The target is a bacterial thioesterase domain-containing protein.

Target sequence: MQFTTFNEQVAEQLKSAAETTGGLAGYLGFRHTEFAAGRLVAEMDARDDLKTPFGNLHGGCLSAMVDHCLGVVFYPVIPLGSWVATTEFKLNLLRPVSSGTCVATAEIIALGRTSGVARIDICNDGRAVCVRPREPSPSSHRRRAPDVGKENRRFVGSCGRARAHGRRAGAGRRPLPL

Starting antibody Fv, with heavy (HC) and light (LC) chains each numbered sequentially: VH: QVQLQESGPGLVKPSETLSLTCTVSGFSVSFYNLHWVRQAPGKGLEWLGVIDNSGTTYYNTPFTSRLTISVDTSKNQFSLKLSSVTAADTAVYYCARAHGRYLLHWGQGTLVTVSS VL: EIVLTQSPDFQSVTPKEKVTITCRASQSVISFLHWYQQKPDQSPKLLIKHASVRASGIPSRFSGSGSGTDFTLTINSLEAEDAATYYCQQSVSKLRTFGQGTKLEIK

Predicted structure:
């Protein structure tokens, strides 16, 4: 997808904010390693204090990583004063994470005036642990179940959606995230 | 591939300004948080300060009046200036690039001796 | 202003022994604590990030644990090449601090 604008200063500000402040992103220790037009790469280490009693990273940490990327990836390519609110996303968790680093790659796949869609894939040490399903939305009722179920038995992707809100409404309601 | 290298005078007179430059390759100084760390002979590591990728600086408390860290994006370099030096400022000085919250890539270090 | 206190300051150790080094913070650093190894005349090298995650290429004999204020670096079967000084470093604050260091020597 190509973008007519990319605000580099917004990308730089958002890139540094995740490391240094409080809130959930700061607590989880997110860091941004790449931020380009419609593309964000973020990382989080699977440290012991984020694990369940069974020794695996809490799936909620991966959920937080997806929501974070959805909430950030659009800002450099939407008008100043606009804001983003996540409306929905689906997590498809493929493998447990027991150590190492999680790397999320977010890419905008659709951007309209009032909404946007981004795909977020997460790998842990080169192995996919959260991926988006490859199928399109089911069309008619006679195609819904078989297409999705068969192709995703062991293989689950994250498909995030976010609405760009504030170009018409919500002006001033939510500042840019820190 | 990522490399950092310190350069500058190895000898500085008391009361003068210590000035070092870190030249980097394999990355842009404008994208990362950049640190200076020093180590007096036989002593531990001492964190001096950081310049973040927005140009904001944070200095270790004892150095706030004497330390300046700056970036030159056109030369892909960042610099340290420490004013009013004494013999206590004799140390190996390291530049380092953060990867998130930790220091992954370090220069080789350069010894600066403060002596008349 | 977060002070990190390591223990011991110095330890003489025998190869194949288990070695434990501690780092205590004056206030909670959550898990934003990192361990570095420094051999004589070399730059520091990252060993453990975020209290418990080994850096790339670090042998499995190195491990880290802890959260909050109390942290441990463990070397499960010491090798001669592990003779070095070890530093903890916090990054919960923008103002980083290092512990005073722990020097390991081979007997």
């Amino acid at each position: 997808m190509q973008f007519t604008t990319f605000n580099e200063q917004v990308a730089e500000q958002l890139k540094s904010a995740a490391e240094t402040t409080g809130g959930l992103a700061g607590y989880l220790g997110f860091r941004h390693t790449e931020f380009a037009a419609g593309r964000l790469v973020a990382e989080m280490d699977a440290r012991d204090d984020l694990k369940t009693p069974f020794g695996n990273l809490h799936g909620g940490c991966l959920s937080a990583m997806v929501d974070h990327c959805l909430g950030v990836v659009f800002y450099p390519v939407i008008p100043l004063g606009s804001w983003v609110a996540t409306t929905e996303f689906k997590l498809n968790l493929l493998r447990p994470v027991s150590s190492g680093t999680c790397v999320a790659t977010a890419e905008i796949i659709a951007l309209g005036r009032t909404s946007g869609v981004a795909r977020i894939d997460i790998c842990n040490d080169g192995r996919a642990v959260c991926v988006r399903p490859r199928e399109p939305s089911p069309s008619s009722h006679r195609r819904r179940a078989p297409d999705v179920g068969k192709e995703n038995r062991r293989f689950v992707g994250s498909c995030g959606r976010a609405r760009a809100h504030g170009r018409r409404a919500g002006a001033g309601r939510r500042p840019l995230p820190l | 591939q990522v490399q950092l290298q310190e350069s500058g005078p190895g000898l500085v007179k008391p009361s003068e300004t210590l000035s070092l430059t870190c030249t980097v390759s394999g990355f842009s100084v404008s994208f990362y948080n950049l640190h200076w760390v020093r180590q007096a002979p036989g002593k531990g590591l001492e964190w001096l300060g950081v310049i973040d990728n927005s140009g904001t600086t944070y200095y270790n408390t004892p150095f706030t009046s004497r330390l300046t860290i700056s970036v030159d994006t056109s030369k892909n370099q960042f610099s340290l200036k420490l004013s009013s030096v004494t013999a206590a400022d004799t140390a190996v000085y390291y530049c380092a690039r953060a990867h998130g919250r930790y220091l992954l890539h370090w220069g080789q270090g350069t010894l600066v001796t403060v002596s008349s | 202003e977060i002070v990190l206190t390591q223990s011991p300051d110095f330890q003489s150790v025998t190869p194949k022994e288990k070695v434990t080094i501690t780092c205590r913070a004056s206030q909670s650093v959550i898990s934003f604590l990192h361990w570095y190894q420094q051999k004589p005349d070399q730059s520091p090298k990252l060993l453990i990030k975020h209290a418990s995650v080994r850096a790339s290429g670090i042998p499995s004999r190195f491990s880290g644990s802890g959260s909050g204020t109390d942290f441990t670096l463990t070397i499960n079967s010491l090798e001669a090449e592990d003779a070095a000084t070890y530093y903890c470093q916090q990054s919960v604050s923008k103002l980083r601090t290092f512990g005073q260091g722990t020097k390991l020597e081979i007997k």

All structures and binding effects described here are computed predictions, not measurements.

The first design carries LC S31W in CDR-L1, where the serine rests against target R47 and hydrogen-bonds to target D49. The mutation is predicted to be strongly deleterious. The model finds no reliable binding pose, perhaps because the large indole has no room here. The starting Fv remains the baseline.

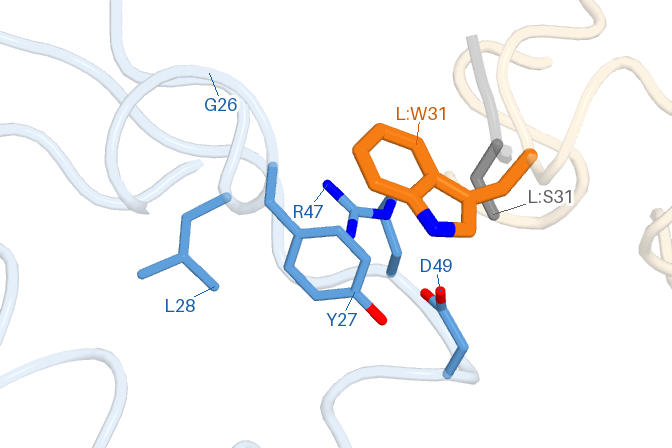
LC S31W near target Y27, R47 and D49, with the old side chain in gray, the new one in orange and target residues in blue. The close-ups each come from a single predicted structure, whose polar contacts are dashed; a bond that most other predictions lack is treated as absent in the text.

The next design pairs HC H99A and HC G100S in CDR-H3. The histidine lies against target R31 and hydrogen-bonds to target R31 and E43, while the glycine only grazes target E19 and R31. By the model, this design is far less likely to bind, and it is dropped. Its placement is uncertain, and the effects of removing the imidazole and enlarging the glycine cannot be separated here.

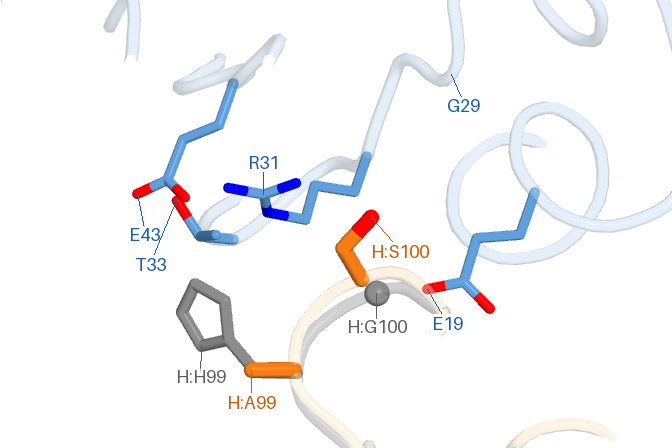
HC H99A and G100S, laid onto the baseline pose near target E19, R31 and E43.

HC N53H changes a CDR-H2 asparagine that lightly touches target E12, K15 and S16. The mutation is predicted to be harmful and is not kept. No dependable complex emerges, possibly because a ring fits less easily than a small amide beside this target helix.

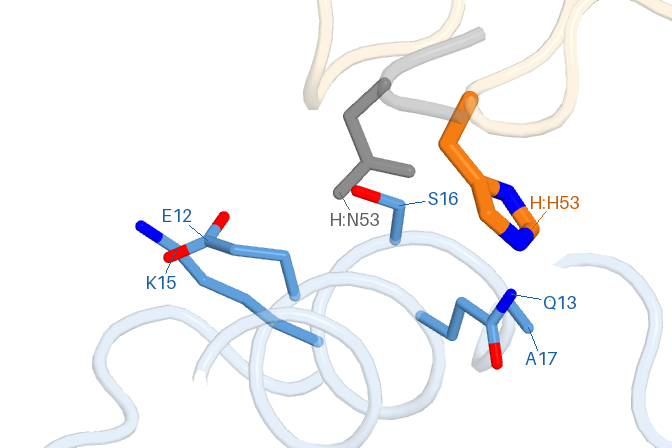
HC N53H beside target E12, K15 and S16.

In CDR-L1, LC I30R replaces an isoleucine that sits against target Y27. The modelled interface deteriorates sharply, so the baseline stands. The Fv has no well-defined pose, and a long, charged side chain is probably a poor substitute for compact hydrophobic contact with the aromatic ring.

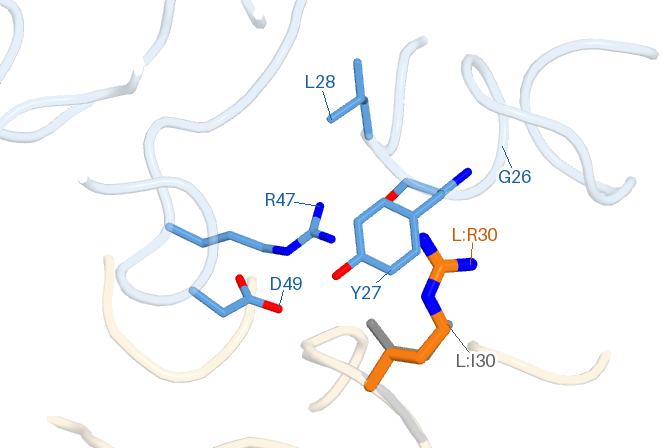
LC I30R, superimposed on the baseline pose near target Y27 and R47.

LC S31A returns to the serine that contacts target R47 and hydrogen-bonds to target D49. This mutation is predicted to be beneficial and enters the baseline. Alanine keeps the contact with target R47 and gives up the hydrogen bond. Taken with the tryptophan result, this suggests that small size matters more here than a hydroxyl, which is costly to strip of water.

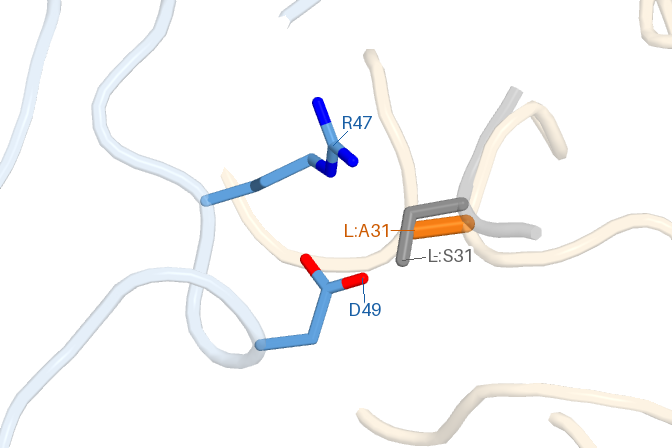
LC S31A next to target R47 and D49.

The following design combines HC Y102N with LC A31H. The CDR-H3 tyrosine leans on target R31 and hydrogen-bonds to it, and the alanine touches target R47. The pair is predicted to be severely damaging and is discarded. The model cannot place the Fv with confidence. Loss of aromatic surface at HC 102, crowding at LC 31, or both could be responsible.

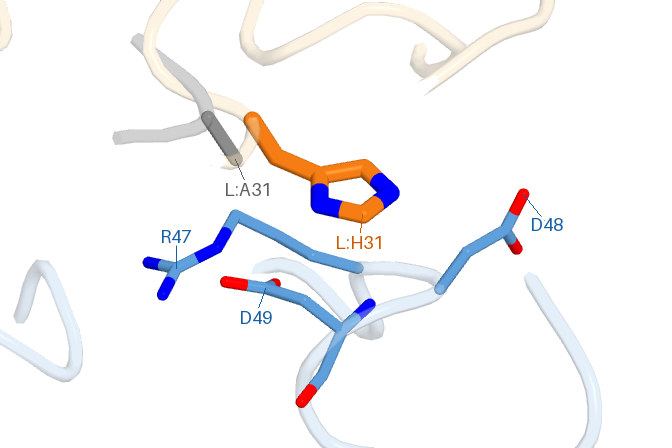
LC A31H with target R47, D48 and D49.

HC R101L replaces a CDR-H3 arginine that hydrogen-bonds to the backbone of target G26. The design is much less likely to bind, by the model, and arginine stays. No trustworthy pose is available to inspect, but a leucine side chain cannot donate a hydrogen bond, which may be what this position requires.

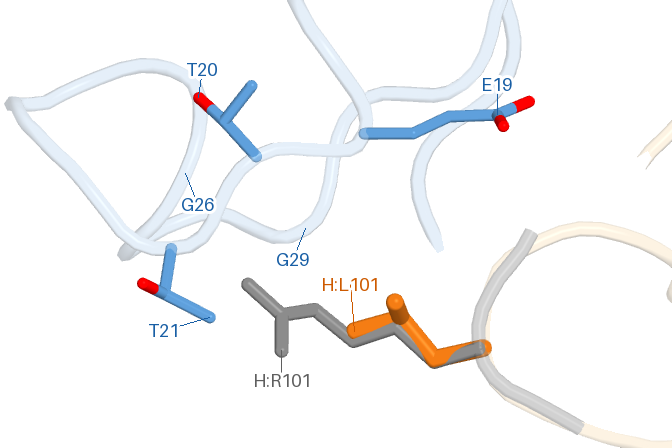
HC R101L, overlaid on the baseline pose near target E19, T21 and G26.

HC F31K alters a CDR-H1 phenylalanine that lies against target K15 in the starting model and target E12 in the current baseline. The modelled interface improves, and the lysine is carried forward. It forms salt bridges with target E8 and E12, and its backbone hydrogen-bonds to target K15. Elsewhere, HC N53 gains a hydrogen bond to target E12, while LC F32 loses contact with target R47. A positive charge likely suits this acidic helix face better than a nonpolar ring.

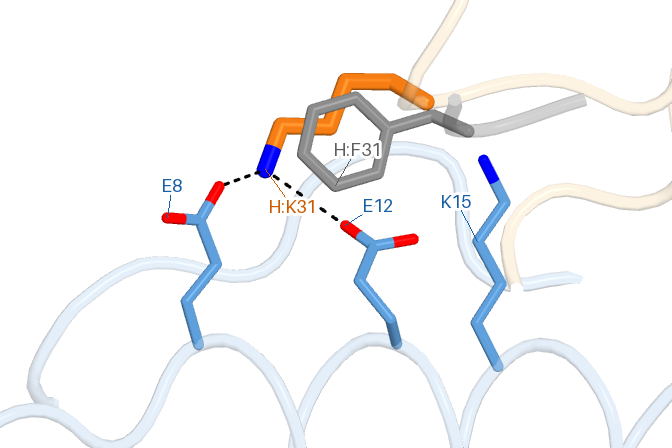
HC F31K alongside target E8, E12 and K15.

HC S54D modifies a CDR-H2 serine that just brushes target S16. The mutation is predicted to be neutral, leaving the baseline unchanged. Aspartate makes the same marginal contact, and HC R101 picks up a hydrogen bond to the backbone of target E19. The position seems too peripheral for the added charge to matter.

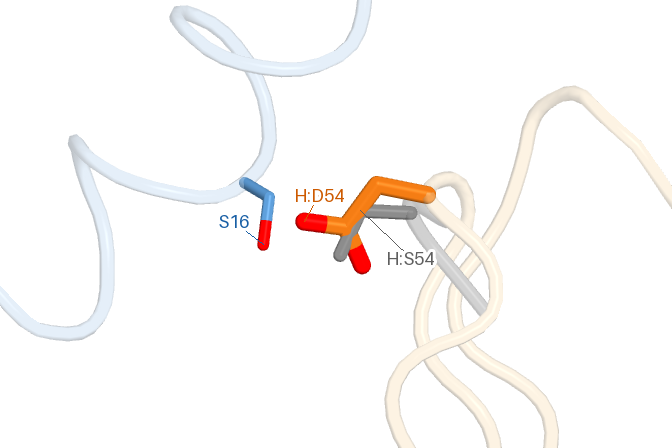
HC S54D near target S16.

HC H99A now comes alone, removing the histidine that contacts target R31 and hydrogen-bonds to target R31 and E43. It is predicted to be tolerated, with no clear change, and the baseline keeps histidine. Alanine scarcely reaches target R31, while HC R101 again bonds to the backbone of target E19. The histidine's bonds thus appear dispensable. This casts suspicion on HC G100S in the earlier pair, although the baseline has since changed.

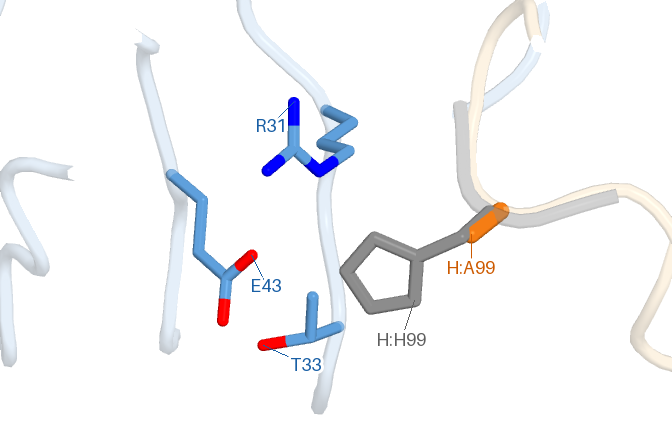
HC H99A facing target R31, T33 and E43.

HC G100P replaces the neighbouring glycine, which has only glancing contact with target E19 and R31. The mutation is predicted to be deleterious and is set aside. Proline presses against both residues and HC R101 bonds to the backbone of target E19, but HC Y102 loses its packing against target R31. The loop may need glycine's backbone freedom to seat that aromatic ring.

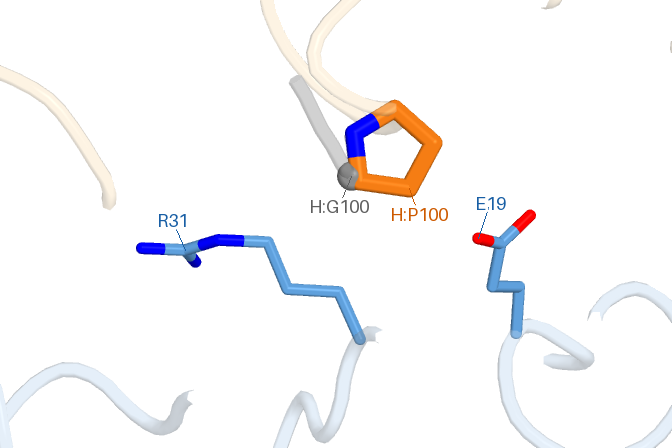
HC G100P with target E19 and R31.

In CDR-L2, LC V53R changes a valine nestled against target D45, R47 and G100. It is predicted to be very harmful, so valine remains. The model yields no convincing complex. Although target D45 offers an opposite charge, arginine is probably too large for this spot and may be repelled by target R47.

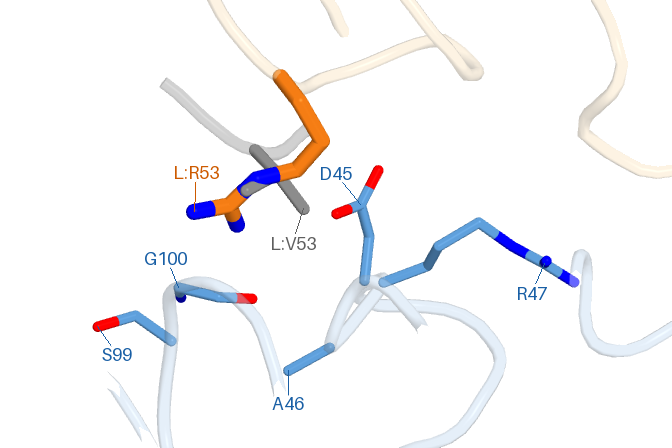
LC V53R near target D45, R47 and G100.

Another design joins HC R101Y to LC H50L. In the baseline, the arginine touches target T21 and bonds to the backbone of target G26, while the CDR-L2 histidine hydrogen-bonds to target D45 and rests against target D45 and R47. The modelled interface deteriorates greatly, and neither mutation is kept. The pose is unresolved. Both changes could disrupt polar contacts, but their separate costs are unknown.

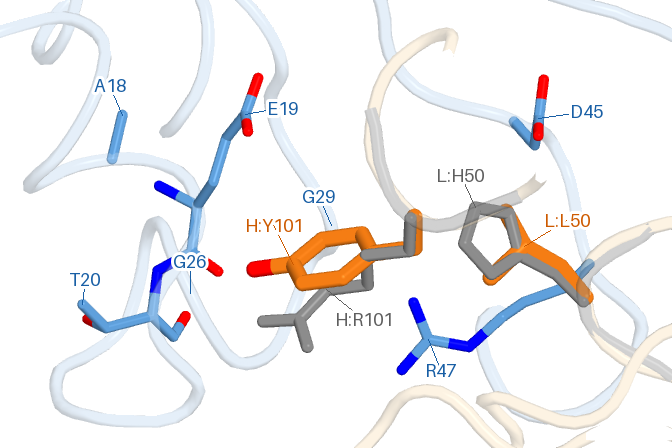
HC R101Y and LC H50L, laid onto the baseline pose near target E19, G26, D45 and R47.

LC K49Y is tested together with LC K94N. The framework lysine LC K49 lies against target D45, forms a salt bridge with it and hydrogen-bonds to target T101, though it sits near the like charge of target R31. LC K94, in CDR-L3, only skims target S16 and E19. The combination is predicted to be highly damaging and is dropped. No reliable pose results. Losing the salt bridge plausibly outweighs any relief from repulsion, but neither mutation is tested alone.

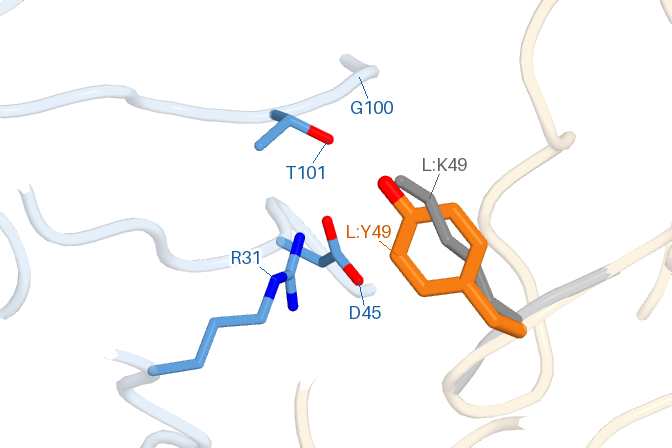
LC K49Y, superimposed on the baseline pose near target R31, D45 and T101.

HC K31S is paired with LC V92P. The lysine forms salt bridges with target E8 and E12 and a backbone hydrogen bond to target K15, and the CDR-L3 valine hardly touches target T21. By the model, this design is far less likely to bind, and the baseline holds. Serine makes only a hydrogen bond to target E12, proline has no persistent target contact, and LC F32 regains contact with target R47. The lost charge pairing may explain the decline, though proline could also distort its loop.

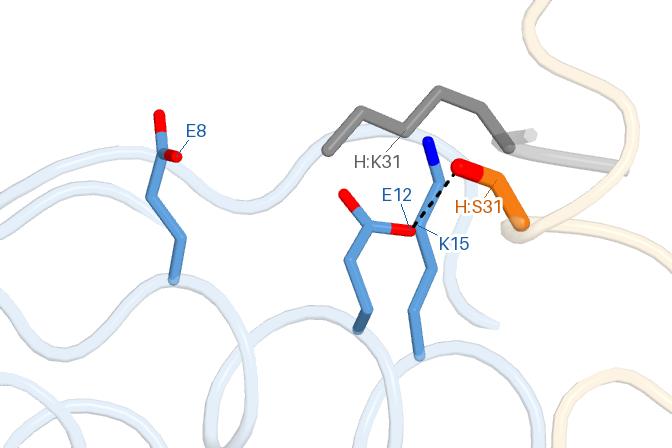
HC K31S beside target E8, E12 and K15.

HC R101K and HC Y102F change adjacent CDR-H3 residues. The arginine contacts target T21 and bonds to the backbone of target G26, while the tyrosine rests on target R31 and hydrogen-bonds to it. The pair is predicted to be advantageous and joins the baseline. Lysine lies along target E19 and hydrogen-bonds to target T21, and phenylalanine stays against target R31 without the hydrogen bond. A positively charged donor and an aromatic ring seem to be the useful features, although the gain cannot be assigned to either mutation.

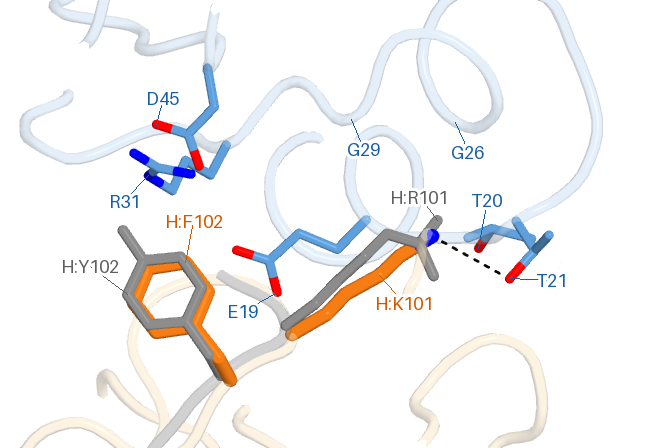
HC R101K and Y102F among target E19, T21, G26 and R31.

The best design overall carries LC S31A with HC F31K, R101K and Y102F. It is predicted to be much more likely to bind than the starting Fv, and its interface is modelled with confidence.

Final sequence: VH: QVQLQESGPGLVKPSETLSLTCTVSGFSVSKYNLHWVRQAPGKGLEWLGVIDNSGTTYYNTPFTSRLTISVDTSKNQFSLKLSSVTAADTAVYYCARAHGKFLLHWGQGTLVTVSS VL: EIVLTQSPDFQSVTPKEKVTITCRASQSVIAFLHWYQQKPDQSPKLLIKHASVRASGIPSRFSGSGSGTDFTLTINSLEAEDAATYYCQQSVSKLRTFGQGTKLEIK

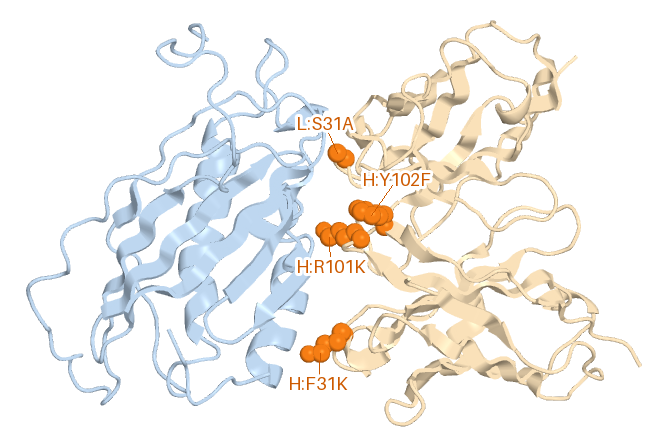
The whole final complex, with the target in pale blue, the binder in pale orange and side chains that differ from the start as orange spheres.

For this target, the predictions favor a heavy chain with a positive side chain at HC 31, facing the helix that bears target E8 and E12, and asparagine at HC 53, hydrogen-bonding to target E12 and S16. In CDR-H3 they favor glycine at HC 100, a positively charged donor at HC 101 near target E19 and T21, and an aromatic ring at HC 102 against target R31. HC 54 and HC 99 each accept a substitution with little predicted effect.

On the light chain, the predictions favor a close fit around target Y27, D45 and R47: a hydrophobic residue at LC 30, a small one at LC 31 and a compact one at LC 53. Lysine at LC 49 and histidine at LC 50 appear worth keeping as partners for target D45, though that evidence comes from paired mutations. The changes to avoid, by the model, are bulk at LC 31, arginine at LC 30 or LC 53, histidine at HC 53, proline at HC 100 and a hydrophobic replacement at HC 101.